# Mutational analysis of a minibinder against a Brix domain protein

The target is the probable Brix domain-containing ribosomal biogenesis protein of Methanobrevibacter.

Target sequence: MLISTSRKPSQKTRKFCKNLAHATGFTSVNRGKMNMRELLLKALEVDEYNLAIVNEIKGNPSRISFYSNKGEILLTLLIGATIENEKMNIAPSQLKIVSEVDELNVLGEIFDFDLVDKAEDNYILISKSDDSPARIYFINKFGDRLNFQINVKKIIEVSND

Starting binder sequence: NLEEVDRKLRELKRLRKKAIRIFAKELQKAKRRFLRKMAEGSGEEKAEIVRKYEKKVRQIMDEFPVIYELIEEKRRRLERERERARRRQ

A model of the two together, with the target as the first chain:
């Protein structure tokens, strides 16, 4: 998946995109002046499939929208995220998803990772949360939870046929 | 100028070839996942594994023409620009 941003992103938003890319093995690129059609072609130039766009509110990464290779919106999340430097120790080609939140099971298809019932290490955990619809954690190849996590504040469904 | 347009046309030809390879790779990846899951799955799970595979293949096959046309549209614009540049010489 190609990860990019709105135009003129903050350092926090750039850092979030880099952390997400490192944790997943995806490619993050600067938005520059590219429109949606140019971003779809840019994904192919860097060997990526599908697109994620991160938007910010007051300099904080606050929205991520996932698009198909034909530019159709697949899912939008309102988010909050931790922004820290840490060694990921993830094997991205072997990443799995364990989900407790059925509305987010579609992330298995969007990320193109296997959705499994249980894993011991090297997986993304989509967890229920008391204060939000979900939290997304990253568990490395040693079974350790990373400090990098995504608070899913709202799940915005695609309203179409 | 003509040299810049020709460079862009060469880059776009490369991108078209790359798009074909990427979509072929995605089809191969979907097939490998399918075969792996079929080897591990129960009888009831096998029907669902087939359905998910067929859905993924249809998605990839539906998306390719859209991307290919974006590349071809850009190529046609550059060809017209190249023709105008040649007529000015």
């Amino acid at each position: 998946m190609l990860i990019s941003t709105s135009r003129k992103p903050s350092q926090k938003t750039r850092k979030f995109c880099k952390n997400l890319a490192h944790a997943t093995g995806f490619t993050s690129v600067n938005r520059g002046k590219m429109n949606m059609r140019e971003l779809l072609l840019k994904a192919l130039e860097v060997d990526e499939y599908n697109l994620a766009i991160v938007n910010e509110i007051k300099g904080n990464p606050s929205r991520i929208s996932f698009y198909s290779n034909k530019g159709e919106i697949l899912l939008t999340l309102l988010i909050g995220a931790t922004i820290e430097n840490e060694k990921m120790n993830i094997a991205p080609s072997q990443l799995k998803i364990v989900s407790e939140v059925d509305e987010l099971n579609v992330l298995g298809e969007i990320f193109d990772f296997d959705l499994v019932d249980k894993a011991e290490d090297n997986y993304i955990l989509i967890s229920k949360s008391d204060d939000s619809p979900a939290r997304i954690y990253f568990i490395n190849k040693f079974g350790d939870r990373l400090n990098f996590q995504i608070n899913v504040k709202k799940i915005i469904e695609v309203s179409n046929d | 100028n003509l040299e810049e347009v020709d460079r862009k046309l060469r880059e776009l030809k490369r991108l078209r070839k790359k798009a074909i390879r990427i979509f072929a790779k995605e089809l191969q990846k979907a097939k490998r996942r399918f075969l792996r899951k079929m080897a591990e799955g129960s009888g009831e799970e096998k029907a669902e594994i087939v359905r998910k595979y067929e859905k993924k293949v249809r998605q990839i096959m539906d998306e390719f023409p859209v991307i290919y046309e974006l590349i071809e549209e850009k190529r046609r614009r550059l060809e017209r620009e190249r023709e105008r540049a040649r007529r000015r010489q």

All structures and changes in binding described here are computed predictions rather than measurements.

## The hydrophobic patch around target Leu41, Leu44 and Tyr49

The first trial pairs Ile22Leu with Phe23Tyr in binder helix 1, where the original residues rest against target Leu44 and Tyr49, respectively. Binding drops sharply, according to the model. The variant cannot be placed reliably on the target, so contacts cannot show which mutation is responsible. The starting design remains the baseline.

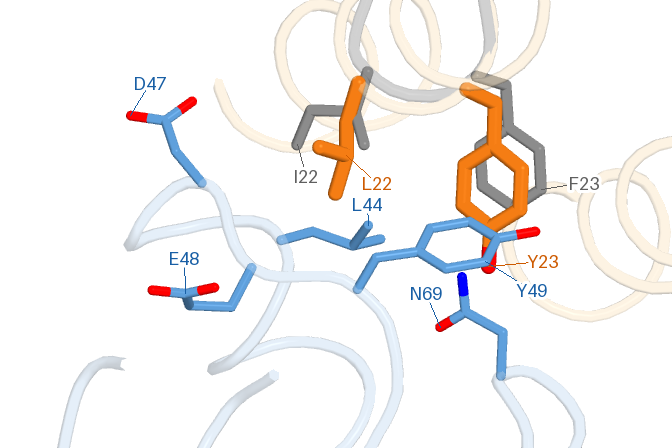
Ile22Leu and Phe23Tyr, overlaid on the earlier pose near target Leu44 and Tyr49, with old side chains gray, new ones orange and target residues blue. The close-ups each come from a single predicted structure, whose polar contacts are dashed; only those that persist from model to model count as bonds in the text.

Glu26Val replaces a binder glutamate that touches target Tyr49 and lies near the similarly charged target Asp112. For this variant, the predicted strength of binding grows, and it becomes the baseline. Valine keeps the tyrosine contact, while binder Lys29 gains packing and a backbone hydrogen bond with target Asp112. Relief of charge repulsion is the likely reason.

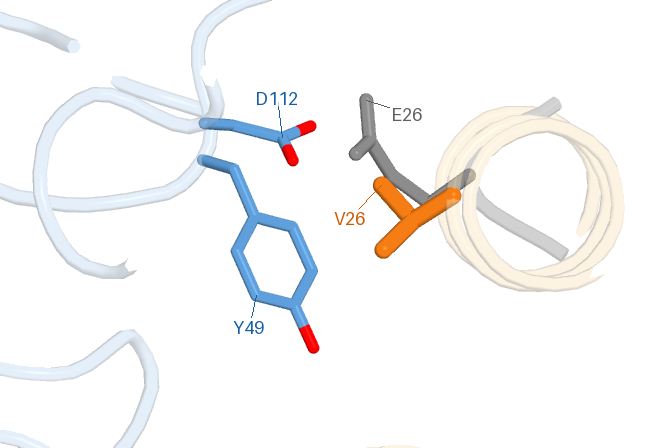
Glu26Val beside target Tyr49 and Asp112.

In binder helix 2, Ile71Met alters a residue lying against target Leu41. The variant seems, in the model, to bind more strongly than the baseline, and the mutation is carried forward. Methionine only grazes that leucine, so the contacts leave the gain unexplained.

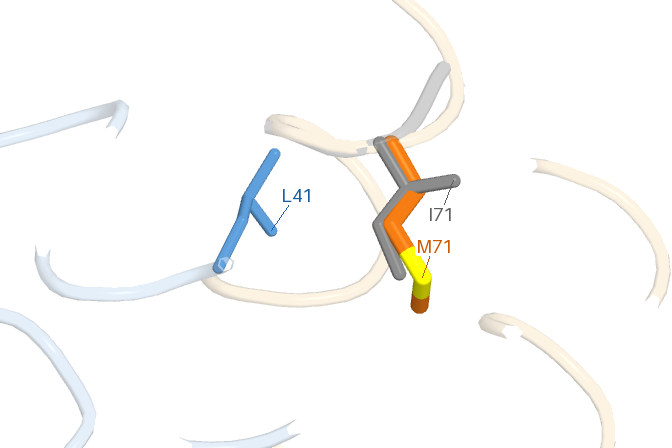
Ile71Met beside target Leu41.

## The target's acidic loop and the helix bearing Leu44

Binder Arg33 forms salt bridges with target Asp112 and Asp114, and also packs against the former and hydrogen-bonds to its backbone. Arg33Lys is predicted to make the design bind worse and is set aside. Lysine merely brushes target Asp114, suggesting that in this baseline a positive charge cannot substitute for arginine's reach and multiple hydrogen-bond donors.

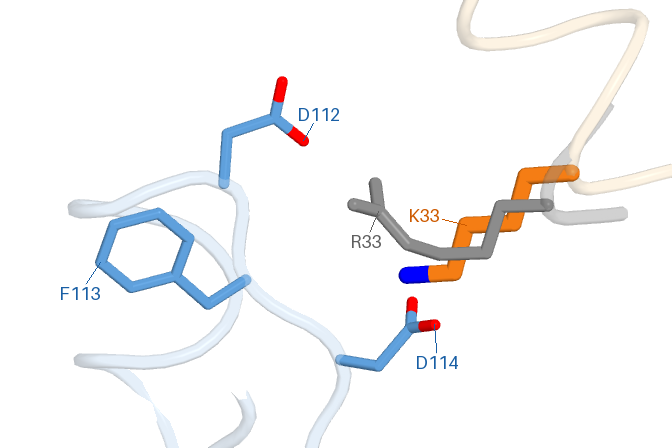
Arg33Lys with target Asp112, Phe113 and Asp114.

The next trial combines Leu15Phe, at a binder position contacting target Leu44 and Glu45, with Lys37Arg, at one just reaching target Leu115. Judged against the baseline, the pair confers greatly diminished predicted binding and is discarded. Phenylalanine adds a contact with target Leu41, the arginine finds no steady partner, and binder Leu70 loses target Leu40. The bulky ring may disturb neighboring packing, although its effect is not isolated.

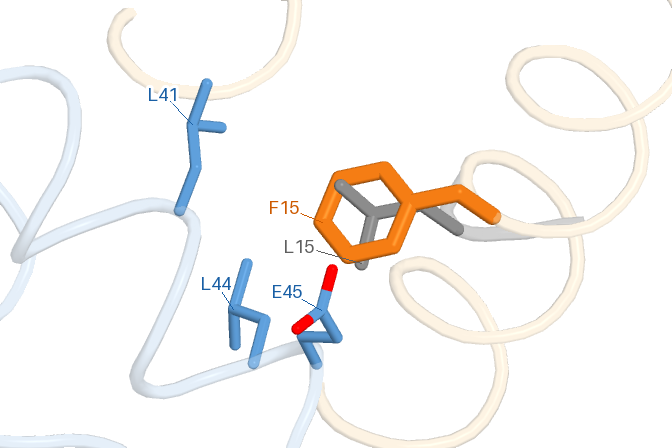
Leu15Phe with target Leu41, Leu44 and Glu45.

Arg33Phe puts an aromatic ring in place of the binder arginine that bridges target Asp112 and Asp114. Computed affinity is compromised, and arginine stays. The ring makes only glancing contact with target Asp114, and its inability to form salt bridges probably accounts for the loss.

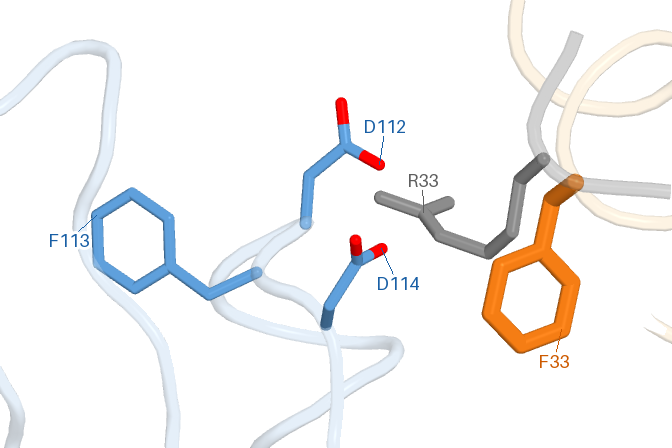
Arg33Phe with target Asp112, Phe113 and Asp114.

Lys56Ala shortens a side chain in binder helix 2 that only skims target Glu109 and Asp112. Binding drops in the model, so lysine is retained. Alanine makes no stable contact; the lysine may offer longer-range attraction to this acidic surface.

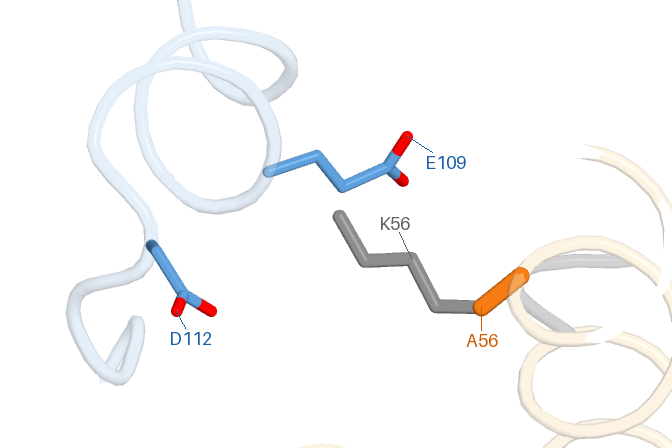
Lys56Ala near target Glu109 and Asp112.

Arg33Glu reverses the binder charge paired with target Asp112 and Asp114. The expected strength of binding shrinks greatly, and the baseline stands. Glutamate loses the arginine's interactions and sits near target Asp114, which plausibly adds repulsion in this design.

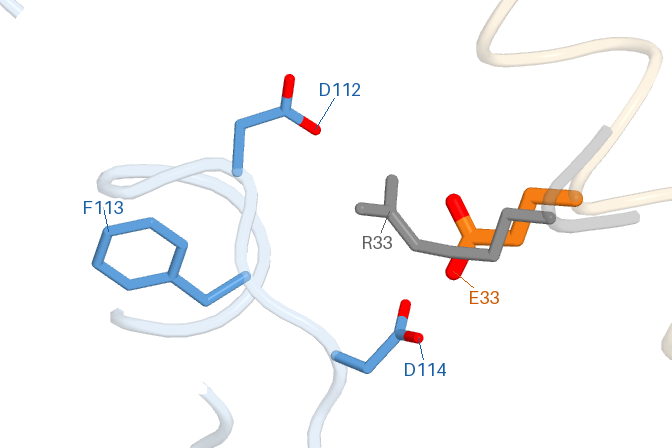
Arg33Glu with target Asp112, Phe113 and Asp114.

Lys29Asn changes a binder residue that holds target Asp112 through a salt bridge, packing and a backbone hydrogen bond. The variant appears to bind about as strongly as the baseline in the prediction, and is not adopted. Asparagine hydrogen-bonds to the same aspartate, while binder Arg32 gains a salt bridge with target Asp114. Together these may compensate for the lysine.

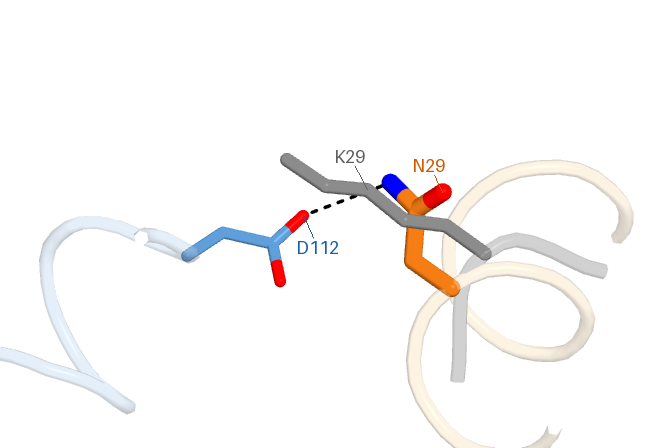
Lys29Asn beside target Asp112.

## The surface around target Asn69 and Lys70

Arg36Phe and Val66Ile come together, at binder positions that respectively form a salt bridge with target Asp114 and lean on target Lys70. They are predicted to make the design bind far worse, and neither is kept. Isoleucine preserves the lysine contact, but phenylalanine has no steady partner, and binder Glu63 stops packing against target Asn69. The lost salt bridge is a plausible cause, though crowding by isoleucine may contribute.

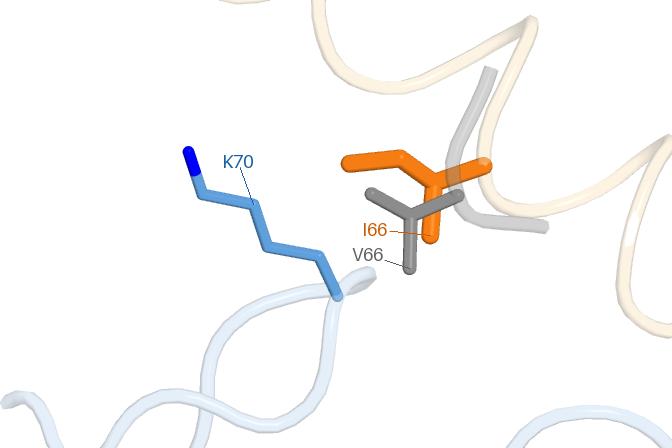
Val66Ile beside target Lys70.

Ile67Glu introduces a charge where the binder meets target Leu40 and Leu44. Relative to the baseline, it confers much weaker modelled binding and is rejected. No dependable bound arrangement emerges, presumably because burying a carboxylate against leucines strips away its water without supplying a polar partner.

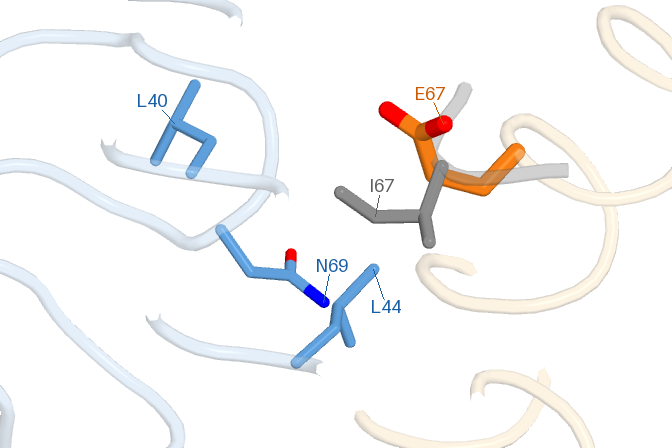
Ile67Glu with target Leu40, Leu44 and Asn69.

Ile60Ala trims a binder residue in faint contact with target Tyr49, while Leu70Pro replaces one seated against target Arg37 and Leu40. Predicted affinity is severely compromised, and the pair is dropped. The binder adopts a different pose, with neither new residue steadily engaged. Proline, which lacks a backbone hydrogen-bond donor, may distort helix 2, but the two effects cannot be separated.

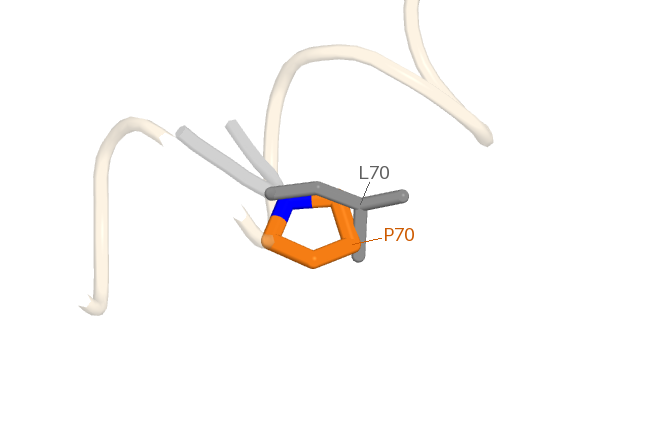
Leu70Pro, with the earlier binder overlaid on the new pose.

Val26Trp enlarges a binder residue touching target Tyr49. Alongside it, Glu63Ser shortens one that hydrogen-bonds to that tyrosine and packs against it and target Asn69 and Lys70. Binding rises, according to the model, and both mutations enter the baseline.

Tryptophan spans target Leu44 and Tyr49 and hydrogen-bonds to target Asp47, while serine hydrogen-bonds to target Asn69 and still touches target Lys70. Binder Lys25, Lys55 and Lys56 gain salt bridges with target Asp47, Glu109 and Asp112, respectively, as binder Lys18 and Lys29 lose some contacts. The small serine may make room for the large ring near the tyrosine, although neither mutation can be credited alone.

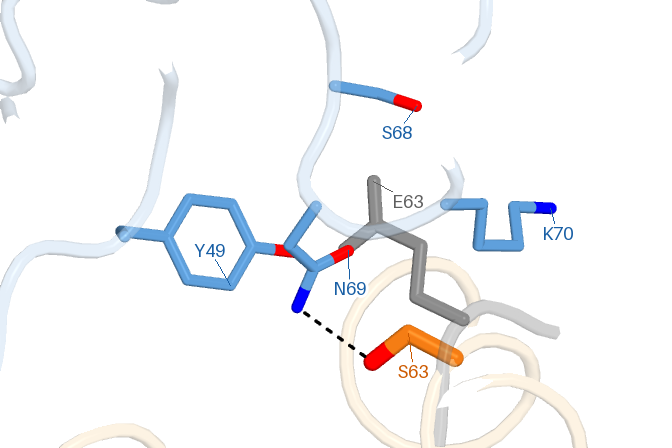
Glu63Ser with target Tyr49, Ser68, Asn69 and Lys70.

## The flanks at target Asp114 and Arg37

Arg33Glu is now combined with Glu73Asp. In the baseline, binder Arg33 bridges target Asp112 and Asp114, and binder Glu73 pairs with target Arg37. The predicted strength of binding persists at about the same level, and the baseline is unchanged.

The new glutamate again lies near target Asp114, and the shorter aspartate has no steady contact. Binder Lys56 loses its salt bridge, while the backbone of binder Ile60 gains a hydrogen bond to target Tyr49. These contacts do not readily explain why the reversal is now tolerated; the value of binder Arg33 apparently depends on the surrounding sequence.

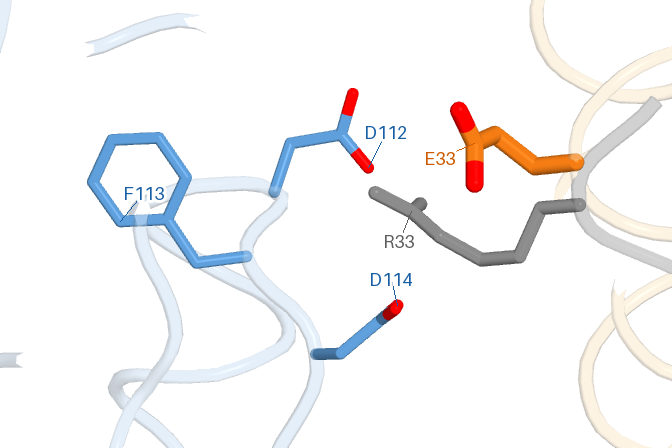
Arg33Glu near target Asp112, Phe113 and Asp114.

Trp26Tyr changes the binder ring contacting target Leu44, Asp47 and Tyr49, and Arg36His replaces a salt-bridge partner of target Asp114. The modelled variant seems to bind far less strongly than the baseline and is set aside. Tyrosine keeps the packing but hydrogen-bonds to the backbone of target Glu48 instead, while histidine makes no lasting contact. Losing binder Arg36 again accompanies a large decline, which suggests, without proving, that its salt bridge matters.

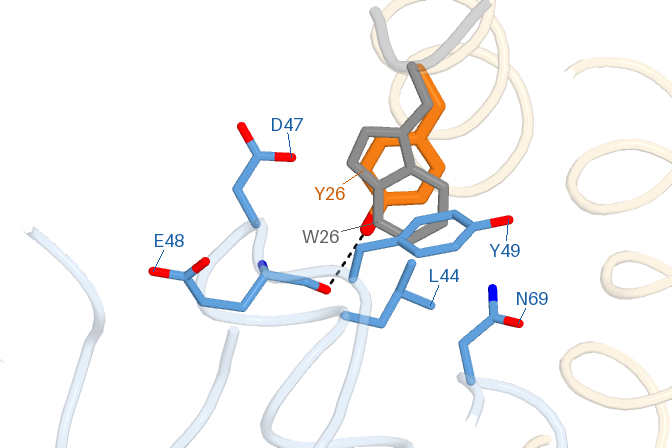
Trp26Tyr with target Leu44, Asp47, Glu48 and Tyr49.

Gly41Ala alters a binder loop residue with no steady target contact, and Leu70Tyr one that lies against target Arg37, Leu40 and Leu41. The design is computed to bind much as before, and the pair is not carried forward. Alanine remains unengaged, while tyrosine preserves the packing and adds a hydrogen bond to the backbone of target Lys70. Binder Leu15 gains target Leu41, but binder Lys56 loses its salt bridge, so gains and losses may cancel.

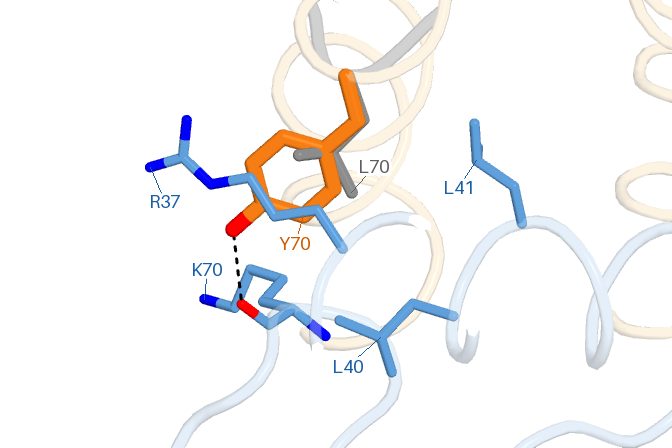
Leu70Tyr with target Arg37, Leu40, Leu41 and Lys70.

Glu73Asn neutralizes the binder residue paired with target Arg37. Judged against the baseline, it confers essentially no change in predicted binding, and glutamate stays. Asparagine makes no stable contact, implying that this salt bridge contributes little.

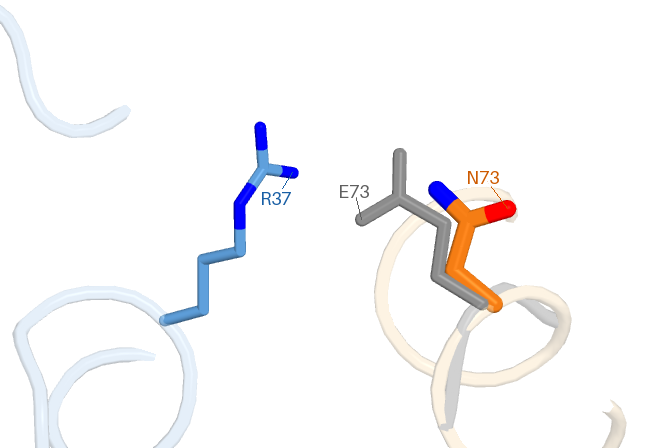
Glu73Asn near target Arg37.

## The interface as a whole

The best design carries Glu26Trp, Glu63Ser and Ile71Met relative to the start, and is predicted to bind far better, with a confidently modelled interface.

Final binder sequence: NLEEVDRKLRELKRLRKKAIRIFAKWLQKAKRRFLRKMAEGSGEEKAEIVRKYEKKVRQIMDSFPVIYELMEEKRRRLERERERARRRQ

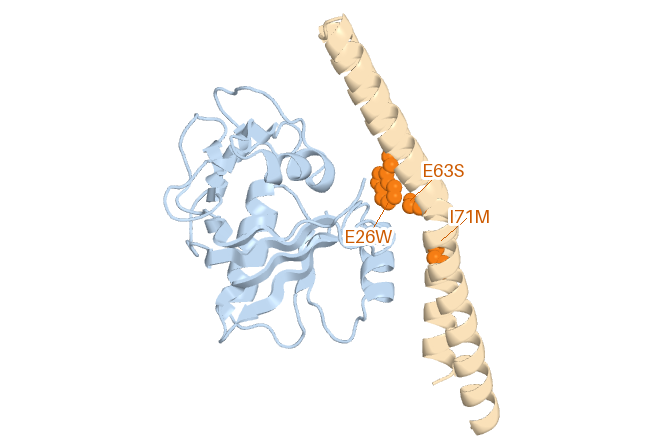
The final complex, with the target pale blue, the binder pale orange and side chains that differ from the start as orange spheres.

The predictions favor a binder that covers target Leu40, Leu41, Leu44 and Tyr49 with hydrophobic side chains, here binder Leu15, Ile22, Trp26, Ile60, Leu70 and Met71, with nonpolar Ile67 alongside. At binder position 26 they prefer an uncharged residue, the best result coming from tryptophan paired with a small polar serine at position 63.

Opposite target Glu109, Asp112 and Asp114, they favor long, positively charged side chains, notably binder Lys56, probably Arg36 and, depending on context, Arg33. Binder position 29 also accepts a neutral hydrogen-bond donor, and position 73 appears permissive. The predictions argue against a negative charge at binder position 67. Less certainly, because these mutations come in pairs, they also disfavor proline within helix 2, added bulk at position 15 and joint replacement of binder Ile22 and Phe23.